Q: One asparagine on a helix of the target meets three consecutive residues of this nanobody. The target is the CRISPR-associated endoribonuclease Cas2 from an unclassified Zixibacteria organism, and its sequence is: MYYLVSYDIADNKQRGRAAKILDDYGSRVQKSVFEIAGLSDEMWKNCLARLNKYVKLGDEDSIRIYLMCETCRGKVQVIGKGPAPMESPDVIII

The starting nanobody is: EVQLVESGGGLVQPGGSLRLSCTASGMISSILFMGWYRQAPGNQRELAATIFPGGGTSYADSVKGRFTISRDKNTVYLQMNSLKPEDTAVYYCHLYQWIRGGNGGDYWGQGTQVTVSS

A model of the two together, with the target as the first chain:
Amino acid sequence: MYYLVSYDIADNKQRGRAAKILDDYGSRVQKSVFEIAGLSDEMWKNCLARLNKYVKLGDEDSIRIYLMCETCRGKVQVIGKGPAPMESPDVIII
Amino acid sequence: EVQLVESGGGLVQPGGSLRLSCTASGMISSILFMGWYRQAPGNQRELAATIFPGGGTSYADSVKGRFTISRDKNTVYLQMNSLKPEDTAVYYCHLYQWIRGGNGGDYWGQGTQVTVSS
């Protein structure tokens, strides 16, 4: 399964914990956006459990989790500089 | 504060089918996943199937192709086809949800007996 995880967390400490946990399971593609691919369901459950345990959300905070099909993931367009879903911009070339 | 009520268990012959259902009520917040576990006498409880909010599913190897998990809001179903004597167990509904602080997010039903015998 392929997931896009986006979070909006005001507290710096809690935001850092979310990023640190998500780094163990996926790739950071924007400051608060991670792509997660190729996880077993057990690893995904473990990711969710760690977020639940260690990240405290304030009243205005949220974590959004989008399930995407593999075909849809392959159609993501990146405008500007940043990592591609499967590759970086400096891999494209000539 | 969260109650899970299973139904649909019973006695069935080998090759038969059963459909389990489980409805969650009470203090429901953001459900992270639901599933079915089973426990045969003298064994540890084992995972049978999981469903995630986006519709992603997974199955234990022993039930793949025979069991189908599905979900409608706070109700999860397990369609069990081509049942075998080794599927005899108590089936438990499981819900994991987001709880502030992370403690106590797991909820279990009381179990429903499935018996596959001639």

How do they fit together?

A: Every structure and effect described here is computed, not measured. Numbering runs sequentially along each chain, without an antibody scheme. The asparagine is target N52, which hydrogen-bonds to Y96 and the backbones of Q97 and I99 in the binder's CDR3, beside W98. Binder L32 and F33 in CDR1 and F52 in CDR2 lie further along the same helix.

Q: Round 1 makes F52E, G55M and S58N in CDR2. What do the old residues touch, and what happens?

A: Binder F52 rests against target M1, D41, W44, K45 and L48, G55 grazes L67, and S58 hydrogen-bonds to D41. Predicted binding is much weaker, and the variant has no reliable placement. Swapping a ring for a negative charge near D41 is a plausible cause, but the three mutations cannot be separated.

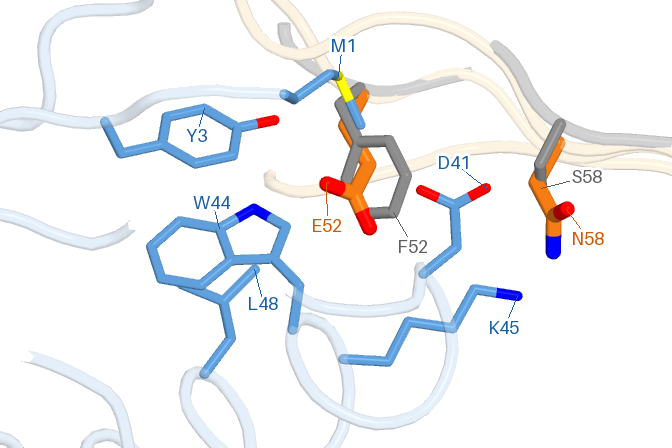
F52E and S58N are overlaid on the earlier pose near target D41, W44, K45 and L48, with old side chains gray, new ones orange and target residues blue. Each close-up shows one of several predicted models, with close polar atoms joined by dashes; the text follows the consensus of the predictions, so the two can differ.

Q: What about F52L alone?

A: With the same ring removed from that patch, the design comes out far behind in the prediction, and its position is again uncertain. Leucine is still hydrophobic, so the patch probably needs the breadth or flat shape of a ring.

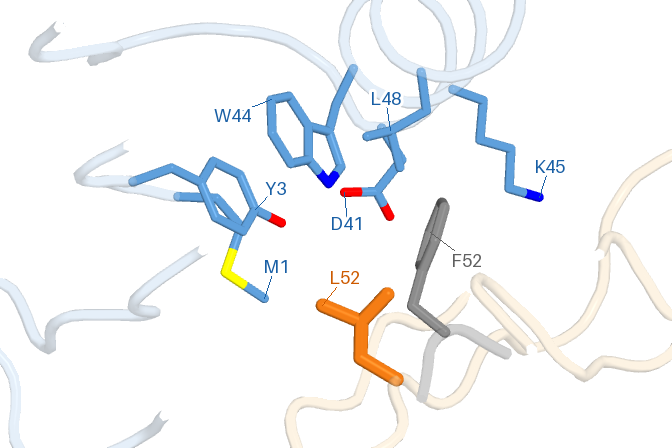
F52L is shown with target M1, Y3, D41, W44, K45 and L48.

Q: Round 3 is P53I, next door in CDR2. How does it fare?

A: Binder P53 has no lasting contact with the target. The mutation is expected to help, and this design becomes the current lead. I53 packs against target L48, so the gain likely comes from added hydrophobic contact, perhaps also from lifting proline's restraint on the loop.

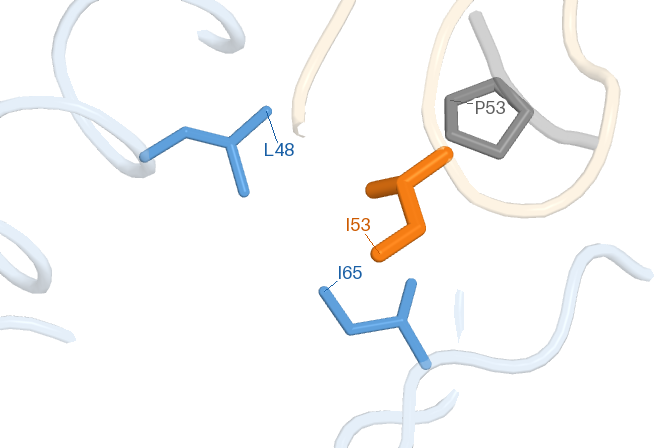
P53I is shown with target L48 and I65.

Q: What does F33I do in CDR1?

A: Binder F33 lies against target K45 and L48. Predicted binding is stronger, so I33 carries forward. It touches only K45, and binder T50 loses its hydrogen bond and packing with that lysine, while I53 now reaches target I65. CDR2 may settle more favorably, though the contacts explain the gain only partly.

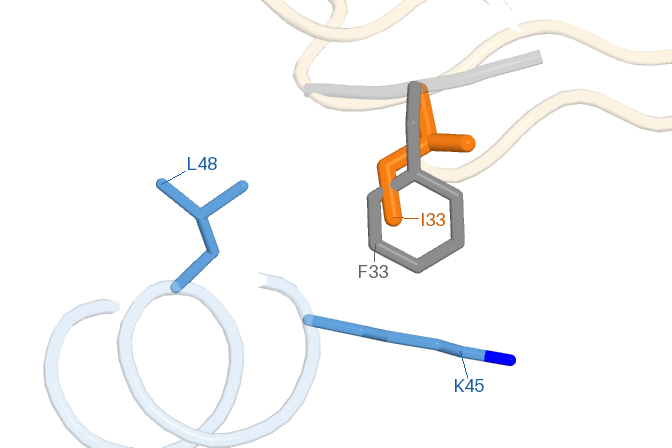
F33I is shown with target K45 and L48.

Q: Round 5 pairs I33W with G55D. What follows?

A: Binder I33 touches target K45, and G55 only skims L67. The pair comes out about level in the prediction, leaving the current lead in place. W33 covers both K45 and L48, T50 regains its hold on K45, and D55 still only skims L67. Either both mutations are neutral or their effects cancel.

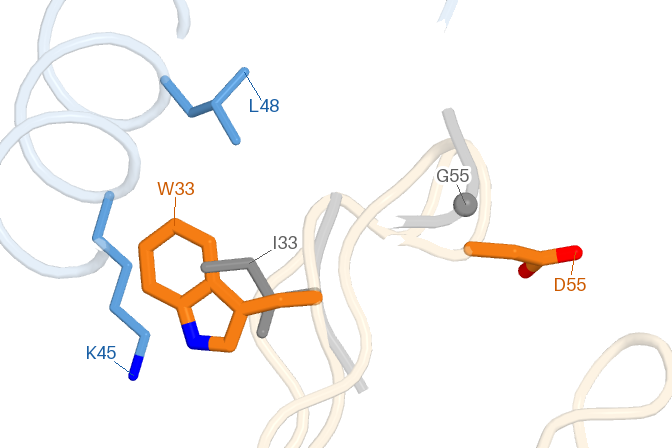
I33W and G55D are shown with target K45 and L48.

Q: And L32N, Y96N and W98I together?

A: Binder L32 lies against target N52, and Y96 rests on A49 while hydrogen-bonding to N52. W98 spreads across L51, N52, V55, L57 and I63. The combination is expected to hurt badly, and no dependable arrangement emerges. Losing two rings and a leucine presumably strips away too much nonpolar surface, but the share of each is unknown.

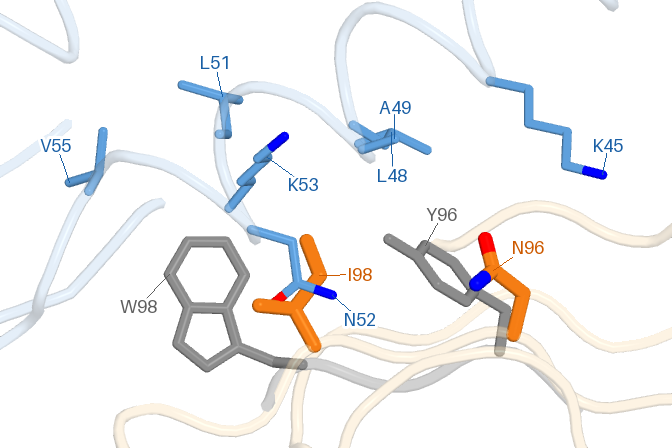
W98I and Y96N are overlaid on the earlier pose near target A49, L51, N52 and V55.

Q: Round 7 is G55D by itself. What is the result?

A: Binder G55 makes just that glancing contact with target L67. Predicted binding is much weaker. D55 touches L67 just as lightly, so the contacts offer no explanation. Glycine may allow a loop shape that aspartate resists, and round 5 suggests that W33 offsets the cost.

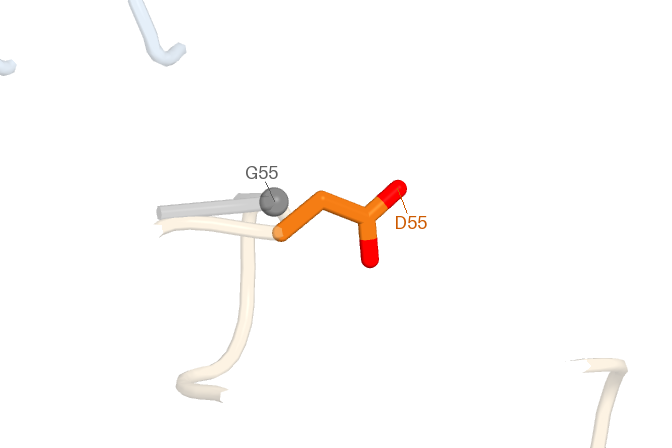
G55D is shown with no target residue close enough to draw.

Q: How do Y96F, Q97D and W98F fare in CDR3?

A: Binder Y96 and the Q97 backbone hydrogen-bond to target N52, and W98 covers the hydrophobic patch around L51 and L57. The variant falls far behind in the prediction and cannot be placed with confidence. Both positions stay aromatic, but the lost hydroxyl, the smaller ring or the new charge could each be responsible.

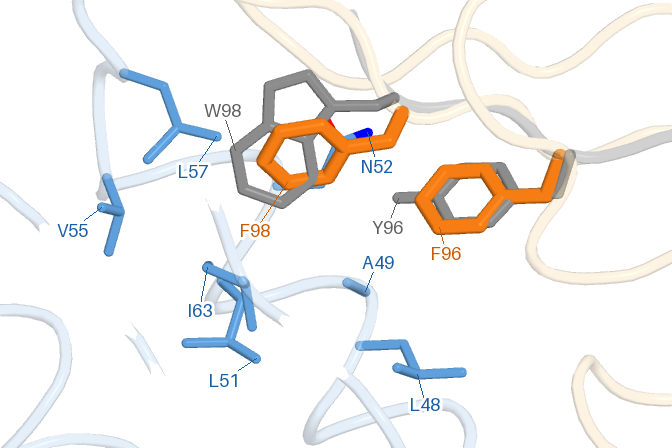
W98F and Y96F are shown with target A49, L51, N52, V55, L57 and I63.

Q: Round 9 combines W98I with G102H. What happens?

A: Binder W98 spans five target residues, whereas G102 has no regular partner. Predicted binding is far weaker, with no trustworthy fit. Losing tryptophan's broad face is the likelier cause, since every variant without it fares poorly, but W98 is never mutated alone.

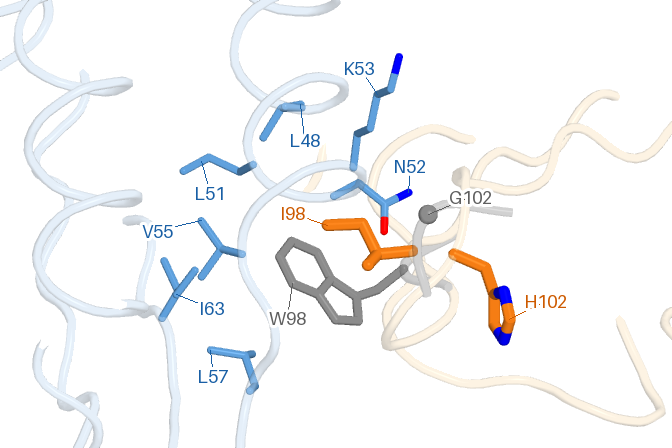
W98I and G102H are overlaid on the earlier pose near target L51, N52, V55, L57 and I63.

Q: What about I99A?

A: Binder I99 hydrogen-bonds to target N52 through its backbone. Predicted binding is essentially unchanged, and the current lead keeps I99. Alanine makes the same bond, which suggests that the isoleucine side chain contributes little.

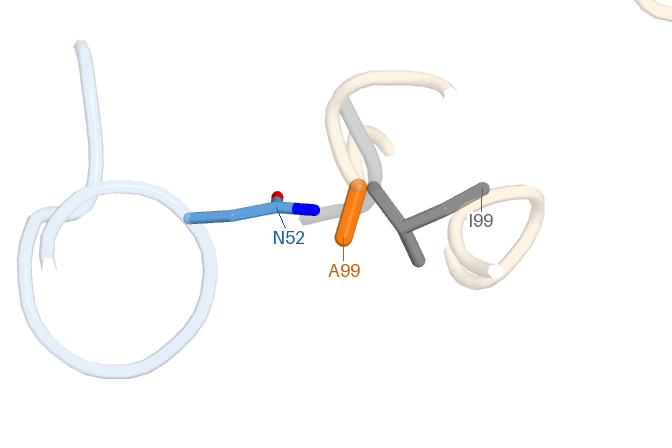
I99A is shown with target N52.

Q: Round 11 brings I53V, G56R and I99L. How does it turn out?

A: Binder I53 packs against target L48 and I65, G56 brushes M1, Y3 and L67, and I99 makes its backbone bond to N52. The set comes out behind in the prediction. R56 rests against target Y3, forms a salt bridge with D41 and hydrogen-bonds to the L39 backbone. L99 keeps the N52 bond, but V53 loses I65. That loss, or the cost of pulling arginine out of water, may outweigh the new bonds.

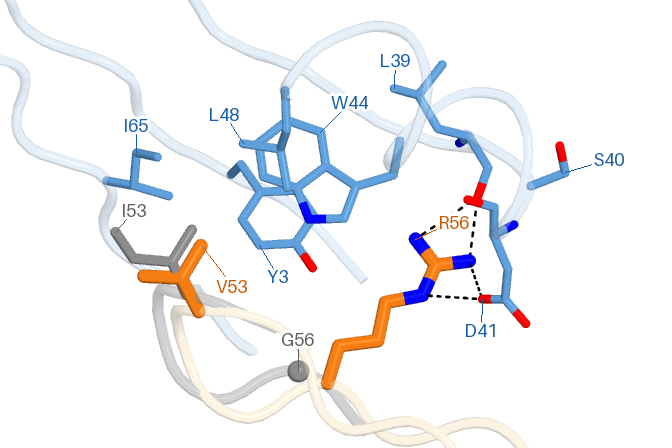
G56R and I53V are shown with target Y3, L39, D41, L48 and I65.

Q: What do I33W, G55D and G56F do together?

A: Binder I33 touches target K45, while the two glycines sit lightly near L67, with G56 also near M1 and Y3. Predicted binding is stronger, and all three enter the current lead. F56 packs against target M1 and L67, W33 covers K45 and L48, and D55 remains marginal. Binder T50 recovers K45, and I53 gives up L48 but gains a backbone hydrogen bond to Y3. Binder L32 leaves N52.

Only G56F separates this design from round 5, so it earns the credit in this background. Its ring probably covers nonpolar surface that glycine leaves bare.

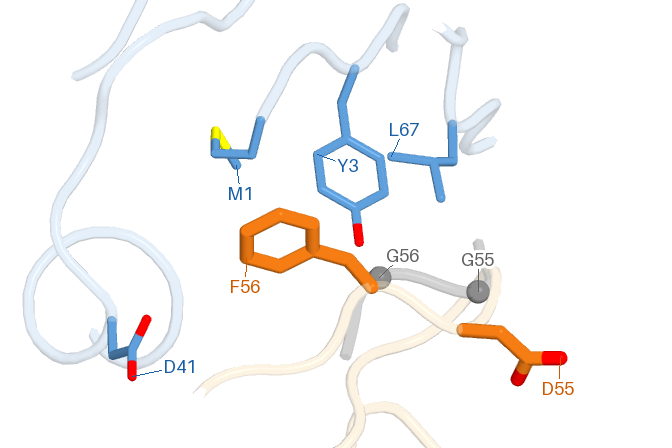
G56F and G55D are shown with target M1, Y3, D41 and L67.

Q: Round 13 is I53M. What is the effect?

A: Binder I53 lies against target I65 and makes that backbone bond to Y3. The mutation is expected to hurt considerably. M53 holds no consistent contact with the target. Isoleucine's branched shape may brace the loop while reaching I65, which flexible methionine would do less well.

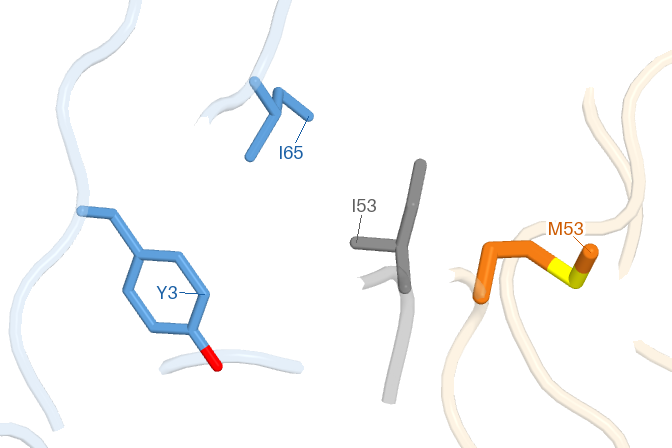
I53M is shown with target Y3 and I65.

Q: And L32T in CDR1?

A: In the current lead, binder L32 rests on target L48. The variant lands far behind in the prediction, with its placement in doubt. Threonine is shorter and more polar, so it likely gives up hydrophobic packing that steadies CDR1 against the helix.

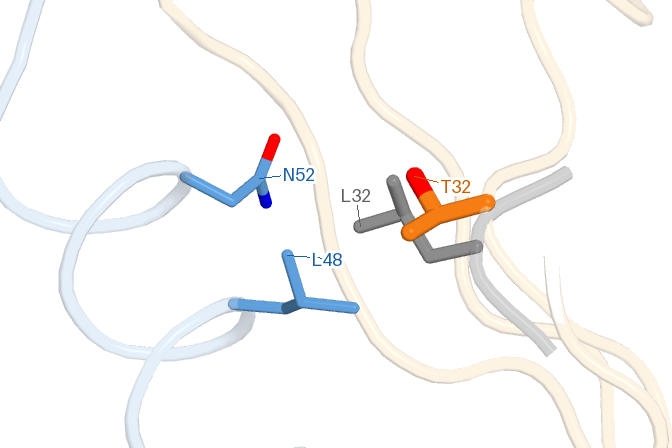
L32T is shown with target L48 and N52.

Q: Round 15 puts two serines in CDR3, I99S and N103S. What follows?

A: Binder I99 bonds to target N52 by its backbone, and N103 grazes N52 and K53. The pair is expected to help and joins the current lead. S99 keeps the backbone bond, S103 makes no persistent contact, and binder L32 again touches N52. Small polar side chains may let the loop settle better, but the contacts say little and neither mutation is tested alone.

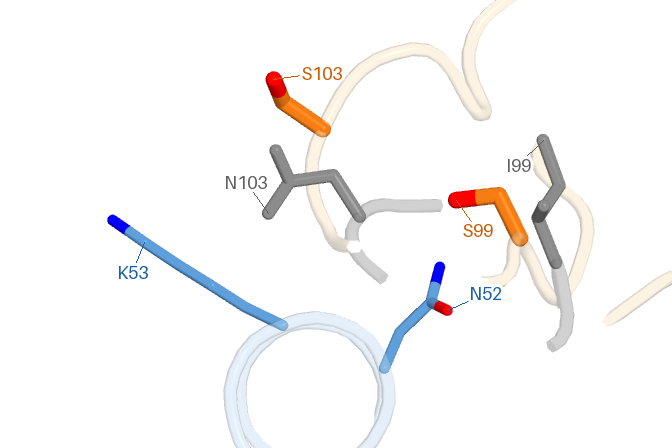
I99S and N103S are shown with target N52 and K53.

Q: How do L32R, S58A and G101P fare?

A: Binder L32 packs against target L48 and N52, S58 hydrogen-bonds to D41, and G101 just reaches K56. Predicted binding is much weaker, and the complex has no dependable geometry. A charge beside L48, a missing hydroxyl and a stiffened CDR3 are all possible causes. Round 14 makes the loss of leucine a suspect.

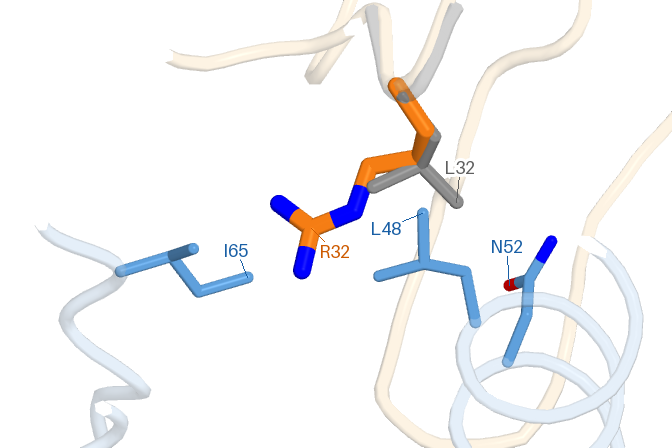
L32R is overlaid on the earlier pose near target L48, N52 and I65.

Q: Which design is best overall?

A: The round 15 design comes out far ahead of the start in the prediction, with a confidently modelled interface. It carries F33W, P53I, G55D, G56F, I99S and N103S, and its sequence is: EVQLVESGGGLVQPGGSLRLSCTASGMISSILWMGWYRQAPGNQRELAATIFIGDFTSYADSVKGRFTISRDKNTVYLQMNSLKPEDTAVYYCHLYQWSRGGSGGDYWGQGTQVTVSS

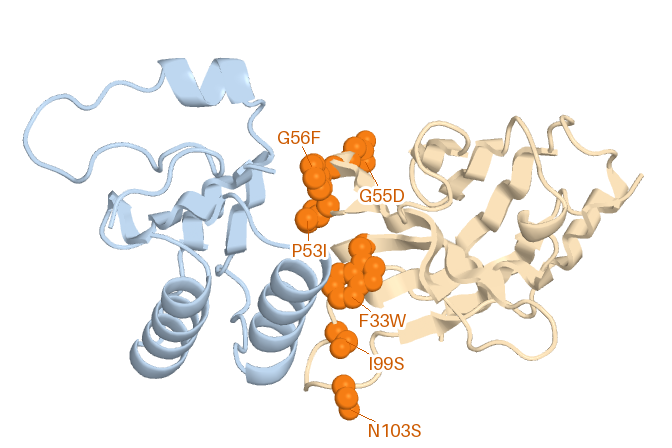
The whole final complex is shown with the target pale blue, the binder pale orange and side chains that differ from the start as orange spheres.

Q: What does this target want from a binder?

A: The predictions favor hydrophobic cover along the target helix and its neighboring strands. That means an aromatic binder F52 against target D41, W44 and K45, leucine at 32 against L48, isoleucine at 53 against I65, and phenylalanine at 56 over M1 and L67. W98 over target L51, L57 and I63 also appears important, though that evidence comes from combined mutations. Position 33, beside target K45, accepts isoleucine or tryptophan depending on its neighbors.

The modelled hydrogen bonds run from binder T50 to target K45, S58 to D41, the I53 backbone to Y3, and Y96 and the backbones of 97 and 99 to N52. A small side chain suffices at 99.

The predictions disfavor replacing the ring at binder 52, polar residues at 32, methionine at 53, and aspartate at 55 without W33. Variants that shrink W98 also fall behind, and a new salt bridge to target D41 is no guarantee of stronger predicted binding.